Mutations in a nanobody designed against cofilin from Sclerotiniaceae

Target cofilin: MKLQKKIKWIVYKINDEGTKVVVDTSSESADWEPFREVLVNAKALNKNKTQGKGPRYAVYDFNYDLANGEGQRTKLTFISWSPDDASTFPKMMYASTKESFKRALSGLSGDELQANDEADLEENEMLKTVSKGTAALK

Starting nanobody, numbered sequentially along its chain: EVQLVESGGGLVQAGGSLRLSCAASGSTVKGLSSGWYRQAPGKQRVVVASILGDGSTAYSNSVKGRFTISRDNAKNTVYLQMNSLKPEDTAVYYCWLFSEDLTFYWGQGTQVTVSS

Structure prediction before any mutation:
């Protein structure tokens, strides 16, 4: 058995055929901006082959220092990206399948983050929510 | 193999009712998300209704108050009760199921035709 590197985040999508939830993008790096860019630039097919903004699911492994200086915590967190200006069909399909998809994942901390616009993708705001206010902010 | 078989479509006059059934085999419907969409000739797919694993439901605005989705776990079947039907409800209705293996399964469709 070969050792594998630890994935820090995974973004999932419903494939264009509408048949399966698949990996869109993943990374071994915890850099926030590459992760944010994948979500902000996510697309789904509109009618007649045009693309518009698309929803995504993501799992992000948050590692943070406690603000009180007494150690680090880690939380594997589910993120639902449903941009307000995405089309209704993809938004309803992702919303309808979210809980079933989450059950197929293992190791989630139980916390869920909902993001609907770029302001919701601010790293410090997500850290505040995930840590319940205990994280040292970046 | 997971299969979904729709039934209950047909021709009905405006104001009438139909009940669609989606019988599943090869997978349970209990605890899984499922739903209905429809497609009229030359038109896009439209989500009609969904039912989540916990039993909560959602509807498109065009059918709210007229259609009811439900699930019978013992019969492994998802239903769509359609009341107060309008000519614009004419379409092929497809059921779908999102399984534990992250796969969407789609039925073959059942035709609903609402005459004025």
């Amino acid at each position: 058995m070969k050792l594998q590197k630890k994935i820090k985040w995974i973004v999932y999508k419903i494939n264009d055929e509408g048949t399966k939830v698949v990996v869109d993008t993943s990374s071994e790096s915890a850099d926030w901006e590459p992760f944010r860019e994948v979500l902000v630039n996510a697309k789904a097919l509109n009618k007649n082959k045009t693309q518009g903004k698309g929803p995504r699911y993501a799992v992000y492994d948050f590692n943070y220092d406690l603000a009180n200086g007494e150690g680090q915590r880690t939380k594997l967190t589910f993120i639902s990206w449903s941009p307000d200006d995405a089309s209704t069909f993809p938004k309803m399909m992702y919303a309808s399948t979210k809980e079933s998809f989450k059950r197929a994942l293992s190791g989630l901390s139980g916390d869920e983050l909902q993001a609907n616009d770029e302001a919701d993708l601010e790293e410090n705001e997500m850290l505040k929510t995930v840590s319940k206010g205990t994280a040292a902010l970046k | 193999e997971v299969q979904l078989v729709e039934s209950g479509g047909g021709l009905v006059q405006a104001g009438g009712s139909l009940r669609l059934s989606c019988a599943a085999s090869g997978s349970t419907v209990k605890g899984l998300s499922s739903g209905w969409y429809r497609q009229a000739p030359g038109k896009q797919r439209v989500v009609v209704a969904s039912i989540l694993g916990d039993g909560s439901t959602a509807y498109s605005n065009s059918v709210k108050g007229r259609f009811t989705i439900s699930r019978d776990n013992a019969k492994n079947t998802v239903y769509l009760q359609m009341n107060s039907l309008k000519p614009e409800d004419t379409a092929v209705y497809y059921c779908w199921l999102f399984s534990e293996d992250l796969t969407f399964y789609w039925g073959q469709g059942t035709q609903v035709t609402v005459s004025s």

All structures and binding effects described here are model predictions, and experiments might show otherwise.

Design 1. D54S replaced an aspartate in the binder's CDR2 loop that had no lasting contact with cofilin. The predicted affinity of the variant, set against the starting design, came out behind. No reliable binding arrangement emerged, and since Asp54 had no contact to lose, the interface did not explain the decline. The starting design remained the running best.

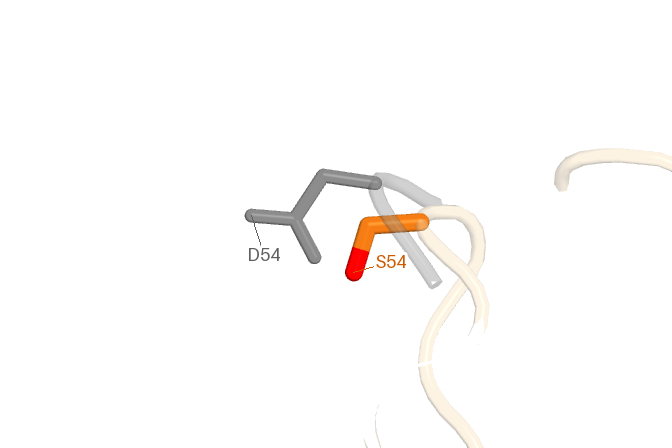
D54S, with the old side chain in gray and the new one in orange; target residues, blue in the close-ups, are too distant to appear here. In every panel, a dashed line is a polar contact in that particular model; the discussion ignores those that don't recur across predictions.

Design 2. S34A/G53P/E100P altered one residue in each of the binder's three CDRs, none of which had been in steady contact with the target. In the calculations, the combination appeared to boost binding, and it became the running best. Pro53 now lay against Ser100 and Arg103 in a helical part of cofilin, and the binder's framework Val47 gained contact with target Met93. Ala34 and Pro100 remained uninvolved. Proline offers a small nonpolar surface and restricts the backbone, so it may have both added contact and steadied the loops, although no mutation could be credited individually.

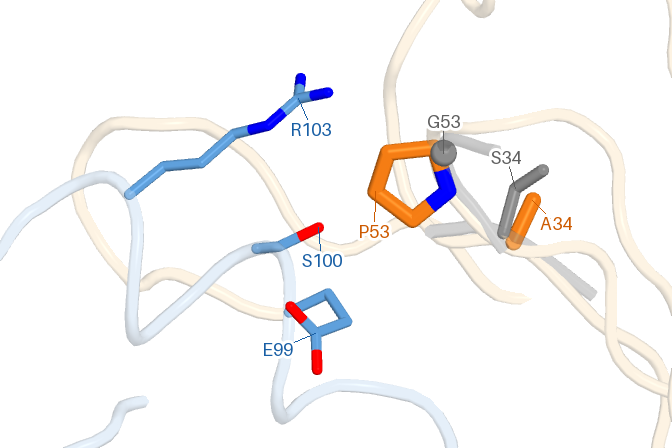
G53P and S34A, shown with target Glu99, Ser100 and Arg103.

Design 3. S33I/P53L/F104Y changed three contacting residues of the binder. Ser33 in CDR1 had hydrogen-bonded to target Ser100 and the backbone of Ser96, and Pro53 had rested on Ser100 and Arg103. Phe104 in CDR3 had nestled among target Ile14, Gly18, Thr19, Met93 and Thr97, with a backbone hydrogen bond to Thr19. Adding these mutations was predicted to make binding much weaker, and they were discarded. The model could not place the variant with confidence. Isoleucine lacks serine's hydroxyl, leucine frees a backbone that proline restrained, and tyrosine brings a polar group into a largely nonpolar site; any of these could have been responsible.

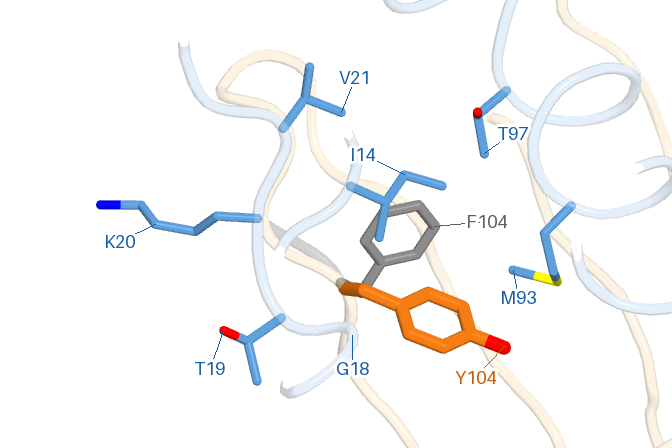
F104Y laid onto the earlier design's pose, with target Ile14, Gly18, Thr19, Met93 and Thr97 among the residues drawn.

Design 4. L102M/F104G changed the stretch of CDR3 that paired with the target's backbone. Binder Leu102 had formed a backbone hydrogen bond with Val21, in a cofilin strand, and leaned on Phe101, while Phe104 had occupied its site between Ile14 and Met93. Under these mutations, the modelled interface became far weaker, so the running best stood. No dependable complex was found. Glycine removes the whole aromatic side chain and loosens the backbone, a plausible cause, though the more flexible methionine may have contributed.

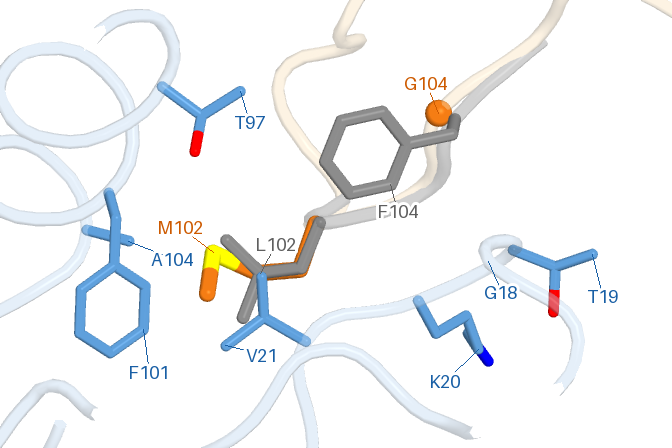
F104G and L102M laid onto the earlier design's pose, near target Thr19, Val21, Thr97 and Phe101.

Design 5. W96E/F98H/T103Y made three further changes in CDR3. Binder Trp96 had covered target Met93, Ser96 and Thr97, and Phe98 had sat among Val21, Thr97, Ser100 and Phe101. Thr103 had only grazed Thr19 and Lys20. The computed affinity fell far behind that of the running best, and the variant was dropped. Its position on the target was uncertain. Replacing large hydrophobic rings with a charged glutamate and a polar histidine probably suited this surface poorly, because burying such groups costs them their contact with water. The effect of Tyr103 could not be separated.

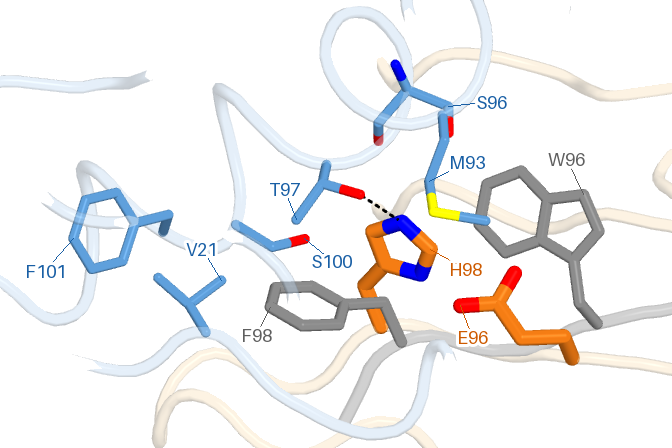
F98H and W96E, shown with target Val21, Met93, Ser96, Thr97, Ser100 and Phe101.

Design 6. F98Y/F104I exchanged the binder's phenylalanine beside target Val21 and Phe101 and the one beside Ile14 and Met93. According to the model, the pair appeared to compromise binding severely, and it was not kept. Again there was no trustworthy structure to inspect. Tyrosine's hydroxyl may have lacked room or a partner, and branched isoleucine may have fitted badly where a flat ring had been. Every variant that had replaced Phe104 was predicted to bind far more weakly, though each carried other mutations too.

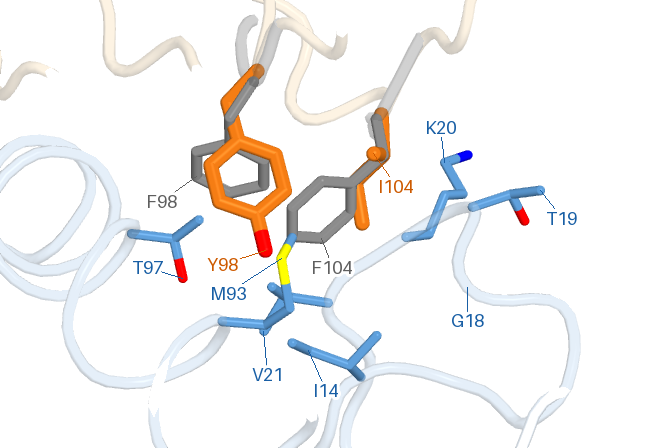
F104I and F98Y laid onto the earlier design's pose, near target Ile14, Thr19, Val21, Met93 and Thr97.

Design 7. L52N/D54S placed two small polar residues in CDR2, where Leu52 had rested against target Ser96 and Asp54 had made no regular contact. Adding the pair was expected to make binding tighter, and it became the running best. Asn52 lightly touched target Ser96 and Glu99, Ser54 brushed Arg103, and binder Ser33 gained contact with Thr97. Neutral polar groups plausibly suited this hydrophilic stretch of helix. Because D54S alone had been unfavorable in the starting design, any benefit from it probably depended on Asn52 or on the mutations from design 2.

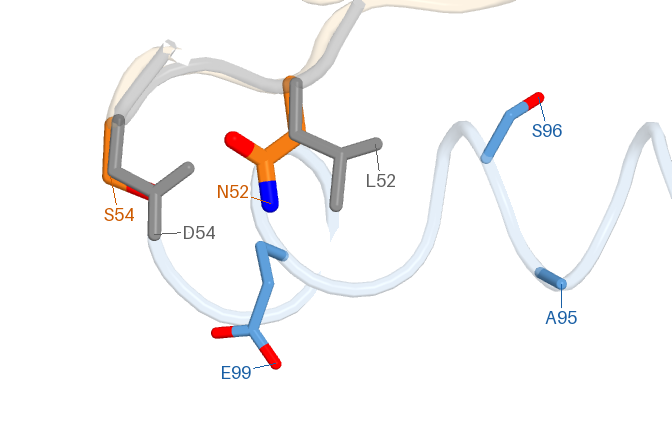
L52N and D54S, shown with target Ala95, Ser96 and Glu99.

Design 8. S50Y put a large aromatic residue in CDR2 in place of a serine that had just reached target Ser96. Under this mutation, the predicted interface became neither appreciably stronger nor weaker, and the running best was retained. Tyr50 spread over target Met92, Ala95 and Ser96. In the binder's framework, Gln44 met target Lys49, and Val46 met Lys47 and Phe89. However, binder Ser33 lost its hydrogen bonding to Ser100 and its contact with Thr97, so the gains and losses may have cancelled.

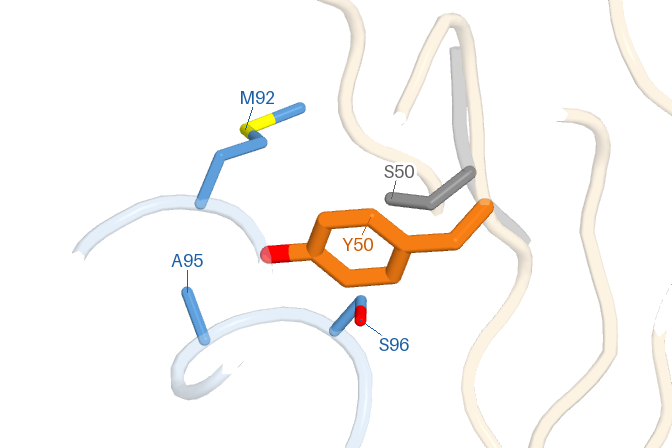
S50Y, shown with target Met92, Ala95 and Ser96.

Design 9. S33G/F98L shortened two binder side chains. Ser33 had hydrogen-bonded to target Ser96 and Ser100 and touched Thr97, while Phe98 had contacted Val21, Thr97, Ser100 and Phe101. The variant's predicted affinity came out far behind that of the running best, and it was set aside. The nanobody adopted a different pose, with Gly33 making no persistent contact and Leu98 lying against target Ala104. Losing the hydroxyl and the ring together may have removed what held it in register on the helix.

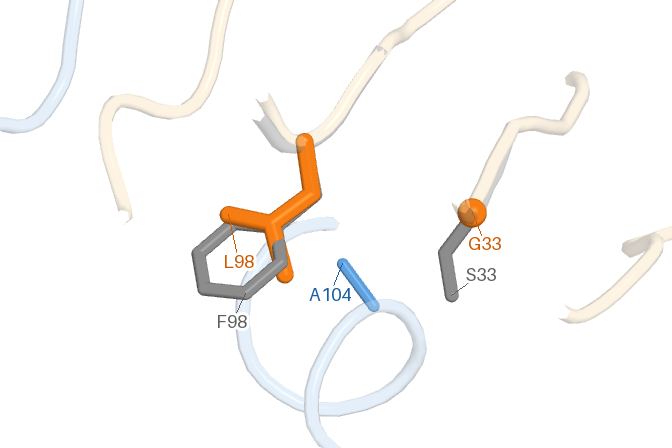
F98L and S33G, with the old binder laid onto the new pose and target Ala104 drawn.

Design 10. S50P/P100R introduced a proline in CDR2 and removed one from CDR3. Binder Ser50 had made marginal contact with target Ser96, and Pro100 had stayed clear of the target. In the calculations, the pair appeared to compromise binding and was not carried forward. Pro50 lay against target Met92 and Ser96, while Arg100 found no partner. Binder Gln44 gained contact with target Lys47, and a like-charge approach between binder Arg45 and that lysine disappeared. These seemingly helpful changes did not explain the result; strain from the new proline or flexibility from losing the old one might have.

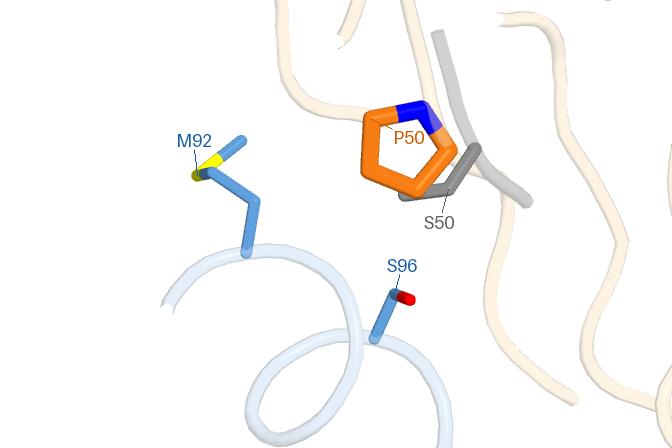
S50P, shown with target Met92 and Ser96.

Design 11. L102I exchanged a CDR3 leucine for its isomer. Binder Leu102 had rested against target Val21 and Phe101 and hydrogen-bonded to Val21 backbone to backbone. Adding this single mutation was predicted to make binding much weaker, and leucine was kept. The model settled on no convincing complex. Isoleucine branches one carbon nearer the backbone, which may have disturbed the fit or the backbone pairing. Shape, as well as hydrophobicity, seemed to matter here.

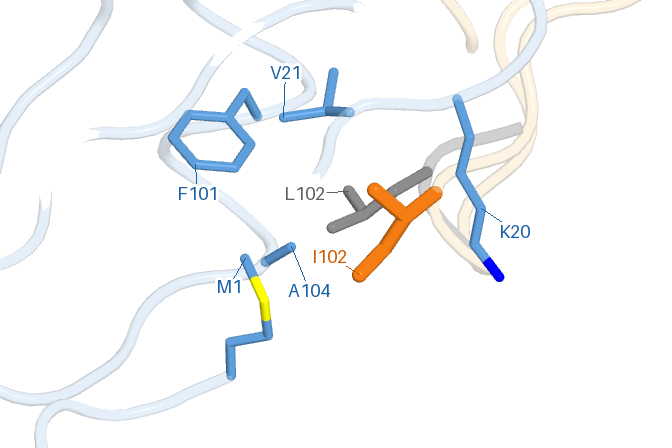
L102I laid onto the earlier design's pose, with target Met1, Lys20, Val21, Phe101 and Ala104.

Design 12. S99T added a methyl group to a CDR3 residue that had no consistent contact with cofilin. Under this mutation, the computed interface became stronger, giving a new running best. Thr99 did not engage the target either, and binder Ser33 lost its contact with target Thr97, so the contacts did not account for the gain. The branched threonine may have helped the loop hold its binding shape.

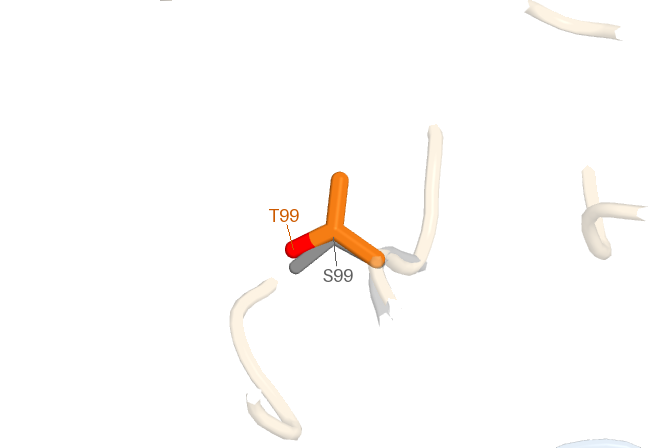
S99T, with no target residue close enough to be drawn.

Design 13. S33A/F98L removed the binder hydroxyl at the position that had hydrogen-bonded to target Ser96 and Ser100, together with the ring that had contacted Val21, Thr97, Ser100 and Phe101. The modelled affinity came out behind that of the running best, which stayed in place. Ala33 only skimmed the target serines, and Leu98 kept Thr97 and Ser100 but missed Val21 and Phe101. Binder Leu102 gained target Ala104, while Trp96 lost Thr97. Both the missing hydrogen bonds and the reduced nonpolar contact were plausible causes.

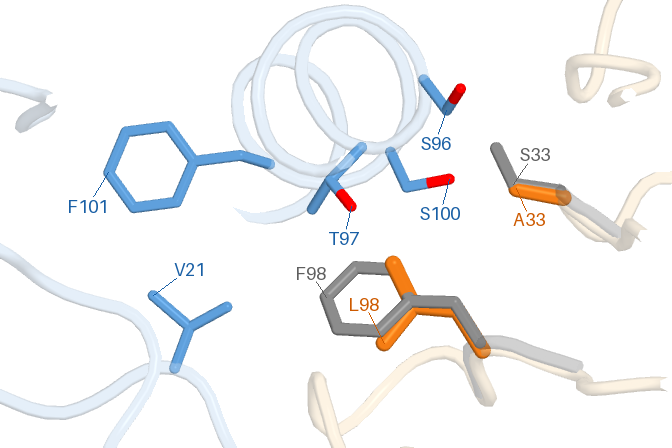
F98L and S33A, shown with target Val21, Ser96, Thr97, Ser100 and Phe101.

Design 14. A58S/F98L changed a CDR2 alanine without sustained target contact and, again, the CDR3 ring beside target Val21 and Phe101. By prediction, the pair appeared to compromise binding, and it was dropped. Ser58 stayed out of the interface. Leu98 once more reached only Thr97 and Ser100, and binder Leu102 gained Ala104. With Ser33 unchanged this time, the likeliest explanation was that leucine could not span the gap from the target's helix to its strand, although F98L was not tested alone.

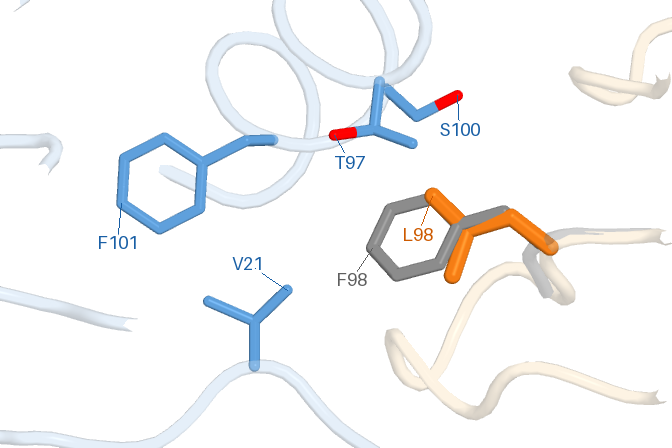
F98L, shown with target Val21, Thr97, Ser100 and Phe101.

Design 15. A58I/Y59F made two adjacent CDR2 residues more hydrophobic. Binder Ala58 had not engaged the target, and Tyr59 had grazed Met92. Adding these mutations was expected to make binding tighter, and the variant became the running best. Ile58 reached target Ala95, while Phe59 kept the same light contact with Met92. The longer side chain probably extended the nonpolar contact along the helix, though loss of the tyrosine hydroxyl could also have helped.

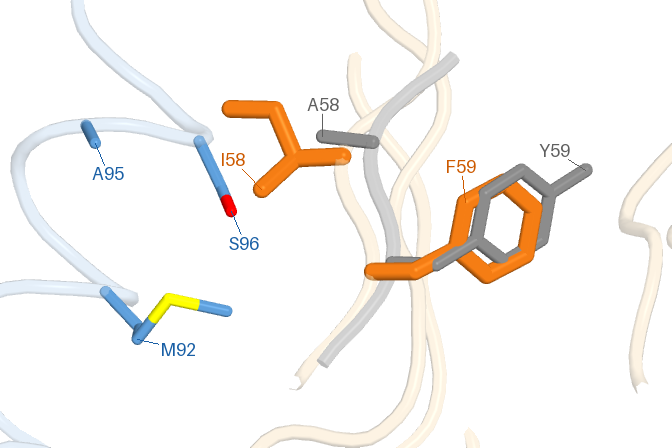
A58I and Y59F, shown with target Met92, Ala95 and Ser96.

Design 16. S33L/F98L put leucine at both binder positions. Ser33 had hydrogen-bonded to target Ser96 and Ser100, and Phe98 had contacted Val21, Thr97 and Ser100. Under these mutations, the predicted interface became weaker, and they were not retained. Leu33 lay against Ser96 and Thr97 without hydrogen bonding, and Leu98 scarcely reached Thr97 and Ser100. Binder Leu102 gained Val21 and Ala104, but Trp96 lost Ser96 and Thr97, and Pro53 lost Glu99. Bulk at position 33 apparently did not make up for the missing hydroxyl and ring, and may have displaced its neighbors.

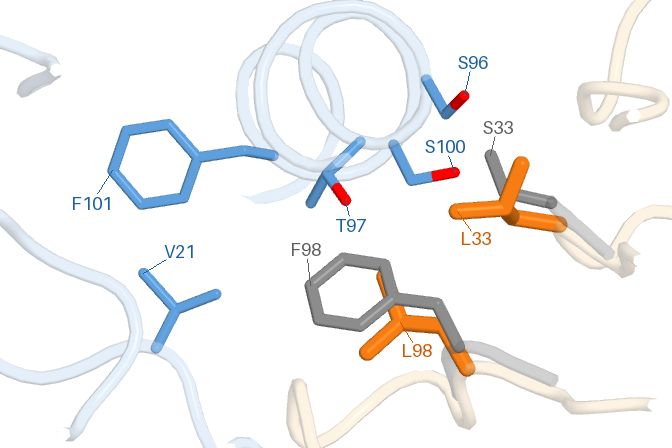
S33L and F98L, shown with target Val21, Ser96, Thr97, Ser100 and Phe101.

The best overall was design 15, which carried S34A/L52N/G53P/D54S/A58I/Y59F/S99T/E100P. It was predicted to bind far better than the starting nanobody, with a confidently modelled interface.

Final nanobody: EVQLVESGGGLVQAGGSLRLSCAASGSTVKGLSAGWYRQAPGKQRVVVASINPSGSTIFSNSVKGRFTISRDNAKNTVYLQMNSLKPEDTAVYYCWLFTPDLTFYWGQGTQVTVSS

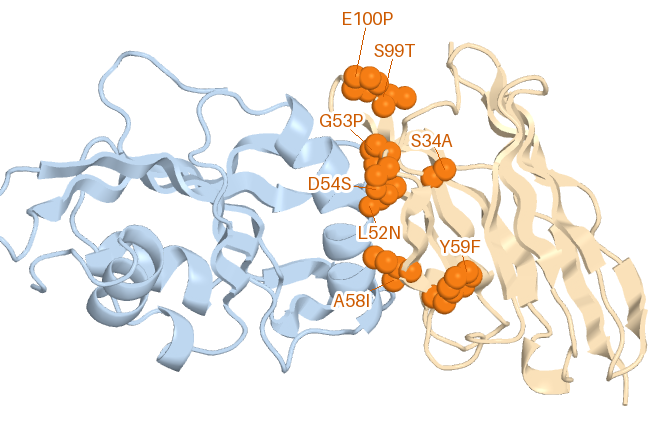
The whole final complex, with the target in pale blue, the binder in pale orange and the side chains that differ from the start as orange spheres.

The predictions favored a binder whose CDR3 joined cofilin's helical face to the neighboring strand and loop. This called for large aromatic side chains: Trp96 over target Met93 to Thr97, Phe98 between Val21 and Thr97, and Phe104 between Ile14 and Met93. It also called for leucine at 102 and for backbone pairing of binder residues 102 and 104 with target Val21 and Thr19. Alongside, binder Thr103 hydrogen-bonded to Lys20 and Trp106 to the Gly18 backbone, while framework Tyr37, Arg45 and Val47 covered target Phe89.

On the polar part of the helix, the predictions favored small hydrogen-bonding residues. In the final model, binder Ser33 bonded to target Ser96 and Ser100, Ser50 to Ser96, and Asn52 and Ser54 to Glu99. Pro53 and Ile58 added nonpolar contact beside them. The predictions disfavored isoleucine at 102 and, always in combination with other mutations, replacing Ser33 or making the CDR3 aromatics smaller or more polar. The gains in predicted binding all came from changes around this core that left it intact.